# Fitting a minibinder to a DUF1934 domain

An exposed β-strand offers backbone groups that need hydrogen-bond partners, while the greasy side chains nearby need shelter from water. Add several carboxylates, and a binder has to satisfy very different chemistries at once. That was the problem posed by this DUF1934 domain-containing protein from a Tissierellia bacterium.

The target: MKSKVLIHMETVFDKNGEFEDRMVFFTEGEMEKCAGAYCYHYDESALYPSSEELVGMLEIGDGYVTRSVSGMESYVMHFREHHRDRVVLDSDYGPLKLTLLTEKIDSNLVEGLGKVKLTYQVIFAQTNKMMNEITITIEGQKQ

The starting minibinder: MRFDLPGGVTIEFEDERRVDKLIDFADTGRIRPEDDVELQMALIILALAGKSVDEVVRQARRRR

Predicted starting complex, target first:
Amino acid sequence: MKSKVLIHMETVFDKNGEFEDRMVFFTEGEMEKCAGAYCYHYDESALYPSSEELVGMLEIGDGYVTRSVSGMESYVMHFREHHRDRVVLDSDYGPLKLTLLTEKIDSNLVEGLGKVKLTYQVIFAQTNKMMNEITITIEGQKQ
Amino acid sequence: MRFDLPGGVTIEFEDERRVDKLIDFADTGRIRPEDDVELQMALIILALAGKSVDEVVRQARRRR
């Protein structure tokens, strides 16, 4: 059984740095209960022609968040407190090899709706770090 | 500097130095990402947002 939802993601990049950059992403999606988790998917392909196609998915379970993007570039990011995840992101100027270290996940979902806040470090060029925070808000949609 | 991008994405760079580095990198290639932490951070931010450097640079140039 799938339910319509609104998905809002706000990312603060370089949190507590001299300057903070921000991204806001808002889309409609579908939610369904997967084995012990909630899975959300949304289609970005019609909204960004230069990227060719992007399909996003979130899986949020006990103590973890997994974010997947499929399309022109494909990657999976695994978030679980104290877990290190290695990701290679394609870019216009070559691959970017990153390690994601999850600091904290604060999940407040009721039946897959509500807020999840996660804080993680992006480790790059071996020792450089950027602290990021994502706030994911998921609302039910009846119309 | 705020960029409204396709796909329901908005990116705001609080300090224009990162935007200036993206422009210089796109124009000349003299500044290398491995040698400049701020440029690397900007490229990572765009990669995490799934957005092209060229689109941001084009919009930034129209404002200058």

The binder's second strand paired with target Arg22, Val24 and, through the preceding loop, Phe26. Its second helix lay against target Leu89, Leu98, Phe124 and Met130. All structures and effects here came from computation, not from experiment. Substitutions always refer to the binder, and each mutant was built on the current lead.

## Glu14 to Gln and Ile44 to Leu

Loop residue Glu14 touched target Phe19 and hydrogen-bonded with Glu20 and Asp21; helical Ile44 met target Leu98, Phe124 and Met130. Our model suggested that the pair did not affect recognition. Leu44 added target Val122, but Gln14 lost the bond to Glu20, and small contact changes may have cancelled out.

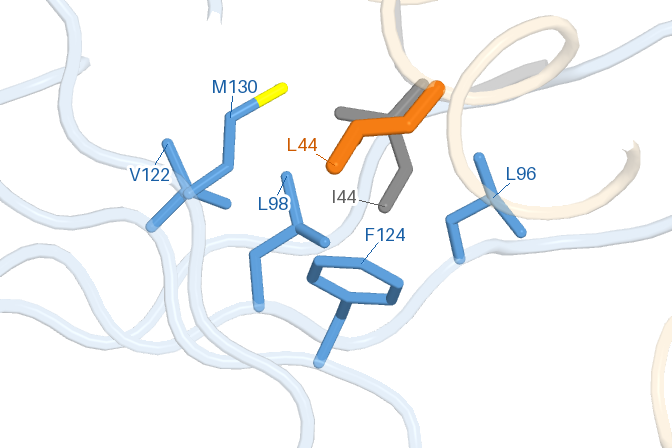
Ile44 to Leu near target Leu98, Val122, Phe124 and Met130, with the old side chain gray, the new orange and the target blue. These views use one predicted model apiece and draw its polar contacts as dashes; the text goes by what most predictions agree on, which may be fewer bonds.

## Gly8 to Asn and Glu14 to Gln

Gly8 paired its backbone with target Phe26, while Glu14 lay by Phe19. With both replaced, the target was predicted to find an unchanged partner. Asn8 bonded to Phe26's backbone and Gln14 kept its backbone bond to Asp21, largely preserving the arrangement.

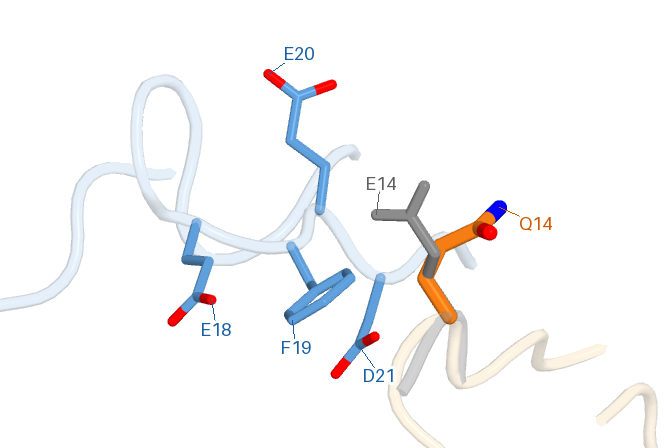
Glu14 to Gln beside target Phe19, Glu20 and Asp21.

## Glu14 to Phe and Lys51 to Arg

Glu14 again began beside target Phe19; loop residue Lys51 had no lasting contact. The modeled pair appeared to leave binding unaffected. Arg51 reached the backbone of target Ala46 and Leu47. Phe14 kept the backbone bond to Asp21, which probably explained this position's tolerance.

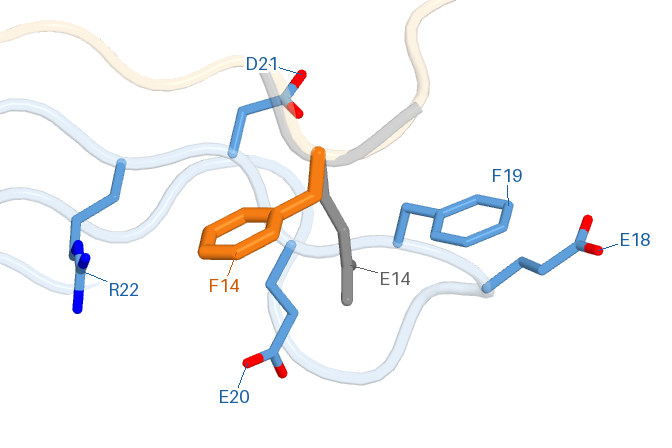
Glu14 to Phe beside target Phe19, Glu20 and Asp21.

## Gly8 to Asn and Asp15 to Asn

Gly8 paired with target Phe26, and loop residue Asp15 rested on Phe19. Once both were substituted, the binder was predicted to grip more tightly, and this became the current lead. Asn8 also leaned on Phe26, while Asn15 gained a backbone bond to Asp21. Shedding a negative charge near target carboxylates plausibly helped, though neither substitution was tested alone.

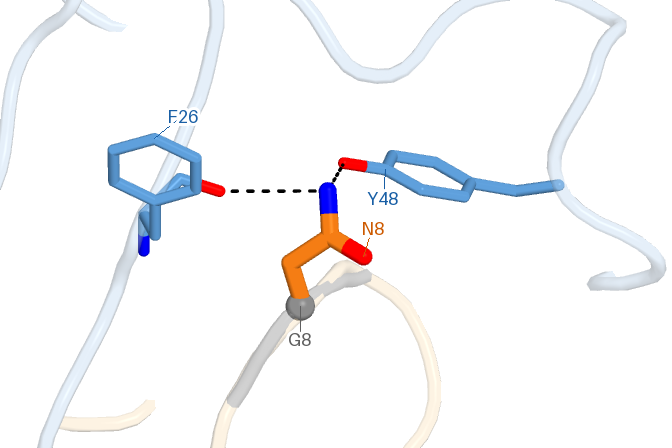
Gly8 to Asn near target Phe26 and Tyr48.

## Phe13 to His and Phe25 to Tyr

The binder's Phe13, on the second strand, lay against target Asp21; its Phe25, on the first helix, met target Tyr93. For predicted binding, the pair was detrimental. His13 hydrogen-bonded to Asp21 and Tyr25 retained its contact, so the contacts did not explain the loss.

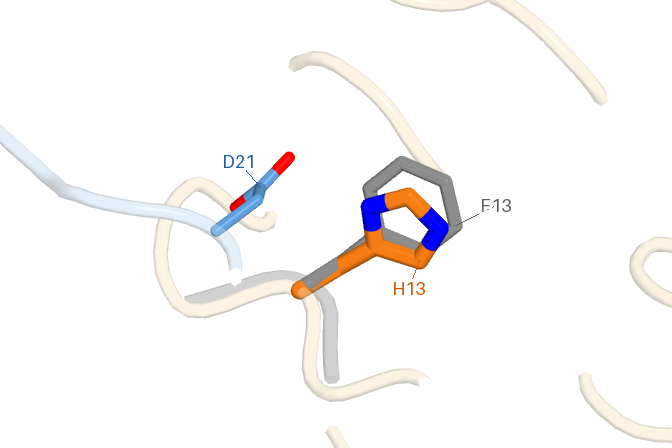
Phe13 to His beside target Asp21.

## Asn8 to His and Ile11 to Asp

Asn8 held target Phe26, and strand residue Ile11 covered Met23. Our model suggested that these substitutions severely hindered recognition. The binder shifted, His8 only grazed the target, and Asp11 formed a salt bridge with Arg22. That apparently could not repay the lost backbone pairing and hydrophobic cover.

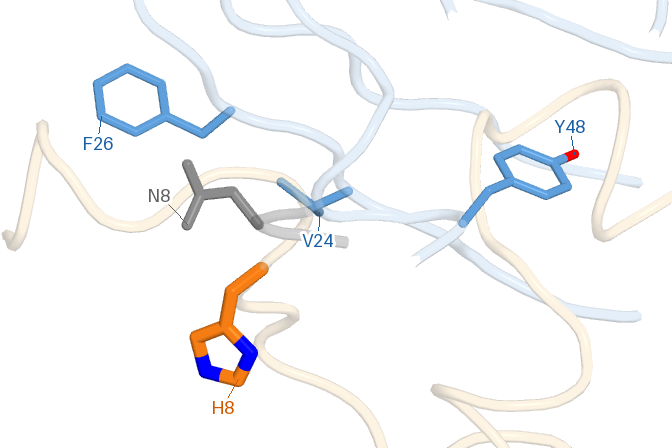
Asn8 to His near target Val24, Phe26 and Tyr48.

## Phe13 to Gln and Asn15 to Ala

Binder Phe13 and Asn15 both engaged target Asp21, with Asn15 also touching Phe19. With both replaced, the target was expected to find a far looser partner. No reliable bound arrangement emerged, so any explanation, such as a loosened strand end, remained conjecture.

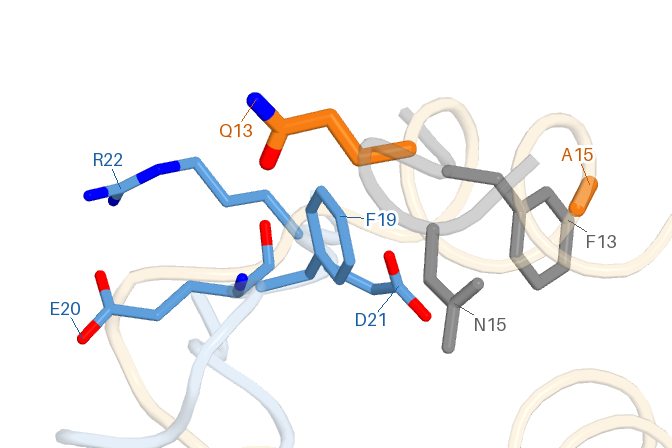
Phe13 to Gln and Asn15 to Ala, laid onto the earlier pose, near target Phe19 and Asp21.

## Thr10 to Tyr and Leu48 to Phe

Thr10 paired with target Val24, and helical Leu48 touched Leu89. The modeled pair appeared to leave binding about the same. Tyr10 kept the pairing, and Phe48 spread across target Phe13, Met77, Leu89, Leu98 and Val122. The pocket seemed to accept a ring without rewarding it.

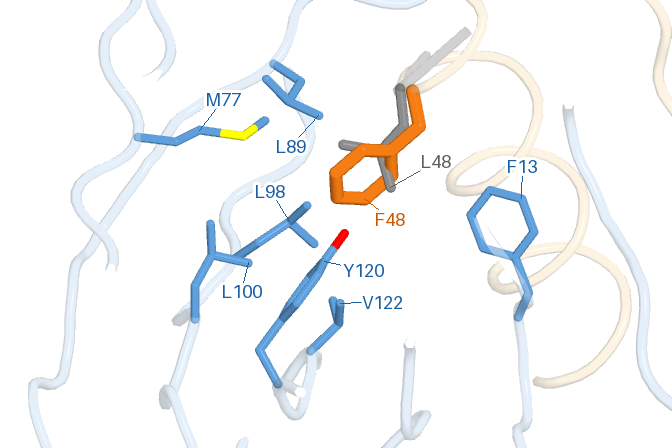
Leu48 to Phe among target Phe13, Met77, Leu89, Leu98 and Val122.

## Glu12 to Arg and Ala49 to Glu

Glu12 paired its backbone with target Arg22; helical Ala49 touched Met23. Once substituted, the binder was predicted to grip about as tightly as the current lead. Glu49 formed a salt bridge with target Arg67, while Arg12 brought like charge near Arg22, perhaps offsetting it.

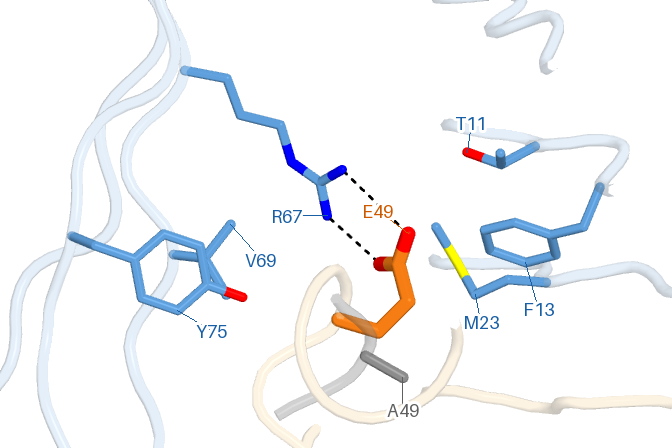
Ala49 to Glu near target Phe13, Met23 and Arg67.

## Gly7 to Asp and Leu43 to Asp

Loop residue Gly7 skimmed target Phe25, and helical Leu43 skimmed Tyr93 and Leu96. In the prediction, the pair was detrimental to binding. Asp7 stayed peripheral. Asp43 bonded to target Ser91 but pressed against Tyr93 and Leu96, where stripping water from a carboxylate may have been costly.

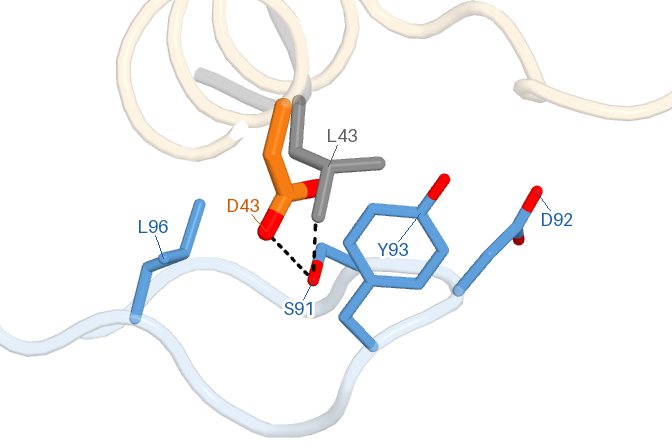
Leu43 to Asp near target Ser91, Tyr93 and Leu96.

## Ile11 to Thr and Phe13 to Lys

These strand residues rested on target Met23 and Asp21, respectively. Our model suggested that replacing them greatly hindered recognition. The binder moved, Lys13 found no stable partner, and pairing with target Val24 disappeared. The hydrophobic side chains had probably helped hold the strand in place.

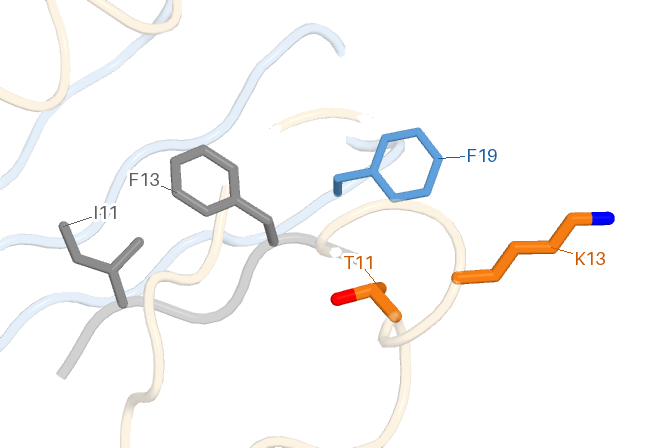
Ile11 to Thr and Phe13 to Lys near target Phe19, with the old binder laid onto the new pose.

## Leu43 to Tyr and Ile45 to Val

Leu43 brushed target Tyr93 and Leu96; its helical neighbor Ile45 met target Phe13, Asp21 and Met130. The target was predicted to find this mutant a looser partner. Tyr43 settled against Tyr93, but Val45 no longer reached Asp21, possibly leaving the space underfilled.

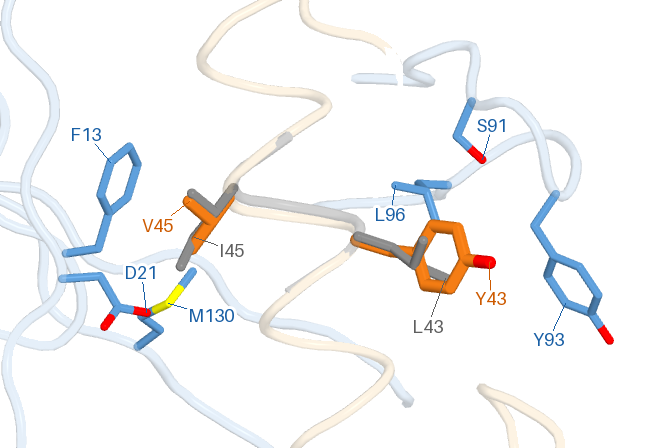
Ile45 to Val and Leu43 to Tyr near target Phe13, Asp21, Tyr93 and Met130.

## Phe13 to Ser and Arg18 to Met

Binder Phe13 touched target Asp21, and Arg18, on the first helix, formed salt bridges with target Asp14 and Asp21. The modeled pair appeared to impair binding severely. Ser13 bonded to Asp21, but the bridges vanished and binder Glu14 lost its hold. Losing either ring or charge could have been responsible.

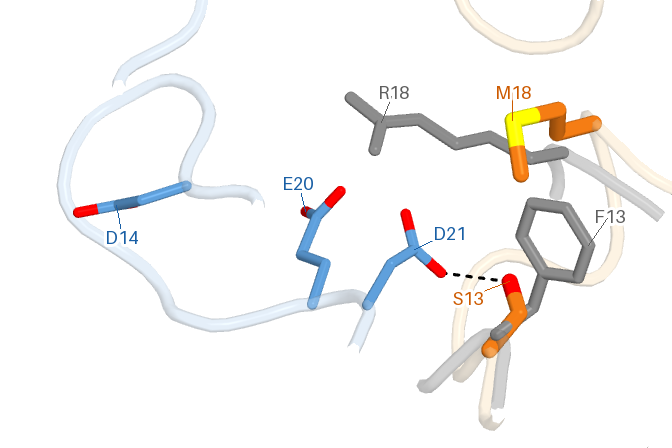
Phe13 to Ser and Arg18 to Met near target Asp14, Glu20 and Asp21.

## Glu12 to His and Gln40 to Ile

Glu12 paired with target Arg22, and helical Gln40 touched Phe124. Once both were changed, the predicted grip was comparable to the current lead's. Both contacts survived, suggesting that neither depended on the original side chain.

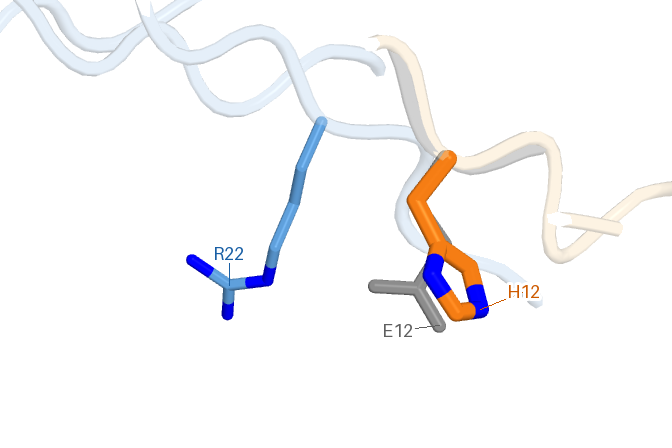
Glu12 to His beside target Arg22.

## Glu12 to Asp and Arg18 to Lys

Glu12 paired with target Arg22, while Arg18 bridged Asp14 and Asp21. For predicted binding, the pair was beneficial, and it became the current lead. Asp12 kept the pairing; Lys18 bridged only Asp21. Binder Pro6 and Lys51 gained contacts with target Tyr48, perhaps reflecting better seating, though neither substitution could be credited alone.

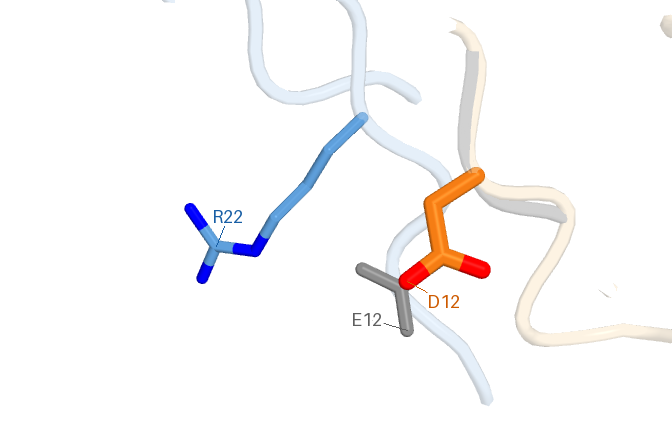
Glu12 to Asp beside target Arg22.

## Ile11 to Tyr and Ile45 to Trp

Ile11 covered target Met23, and Ile45 met target Phe13 and Asp21. Our model suggested that the pair strongly hindered recognition. Both rings touched more of the target, yet the Tyr48 contacts vanished, as did binder Phe13's contact with Asp21. Their bulk may have pried the surfaces apart.

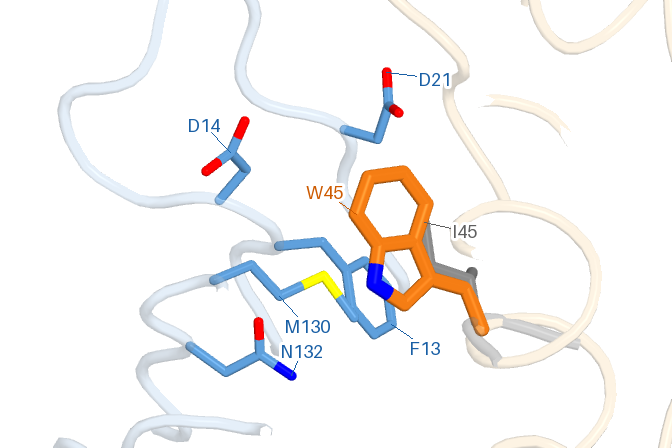
Ile45 to Trp among target Phe13, Asp14, Asp21 and Met130.

## What this target wanted

The best design carried Gly8 to Asn, Glu12 to Asp, Asp15 to Asn and Arg18 to Lys. Its interface was confidently modeled, and its predicted binding far surpassed the starting design's.

Its sequence: MRFDLPGNVTIDFENERKVDKLIDFADTGRIRPEDDVELQMALIILALAGKSVDEVVRQARRRR

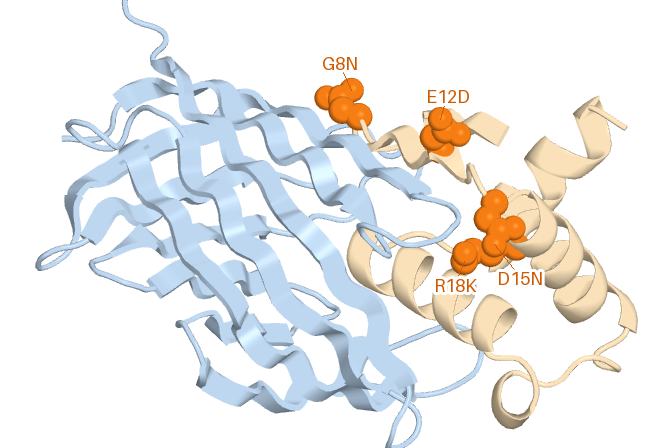
The final complex, with the target pale blue, the binder pale orange and the substituted side chains as orange spheres.

The predictions favored backbone pairing from binder positions 8, 10 and 12 to target Phe26, Val24 and Arg22, supported by hydrophobic Val9, Ile11 and Phe13. Near target Asp21, they favored neutral Asn15 and a positive residue at 18. Along the second helix, they favored keeping Met41, Ile44, Ile45 and Leu48 against the target's hydrophobic face. Positions 10, 12, 14 and 40 tolerated variety, as did 44 and 48 among the hydrophobic residues tried.

Because substitutions came in pairs, the warnings remained inferences. The predictions disfavored polar replacements for binder Phe13, polar or bulky ones for Ile11, resizing Ile45, Asp or Tyr at 43, and removing the charge at 18. Extra contacts counted for little when the strand pairing or the hydrophobic fit gave way.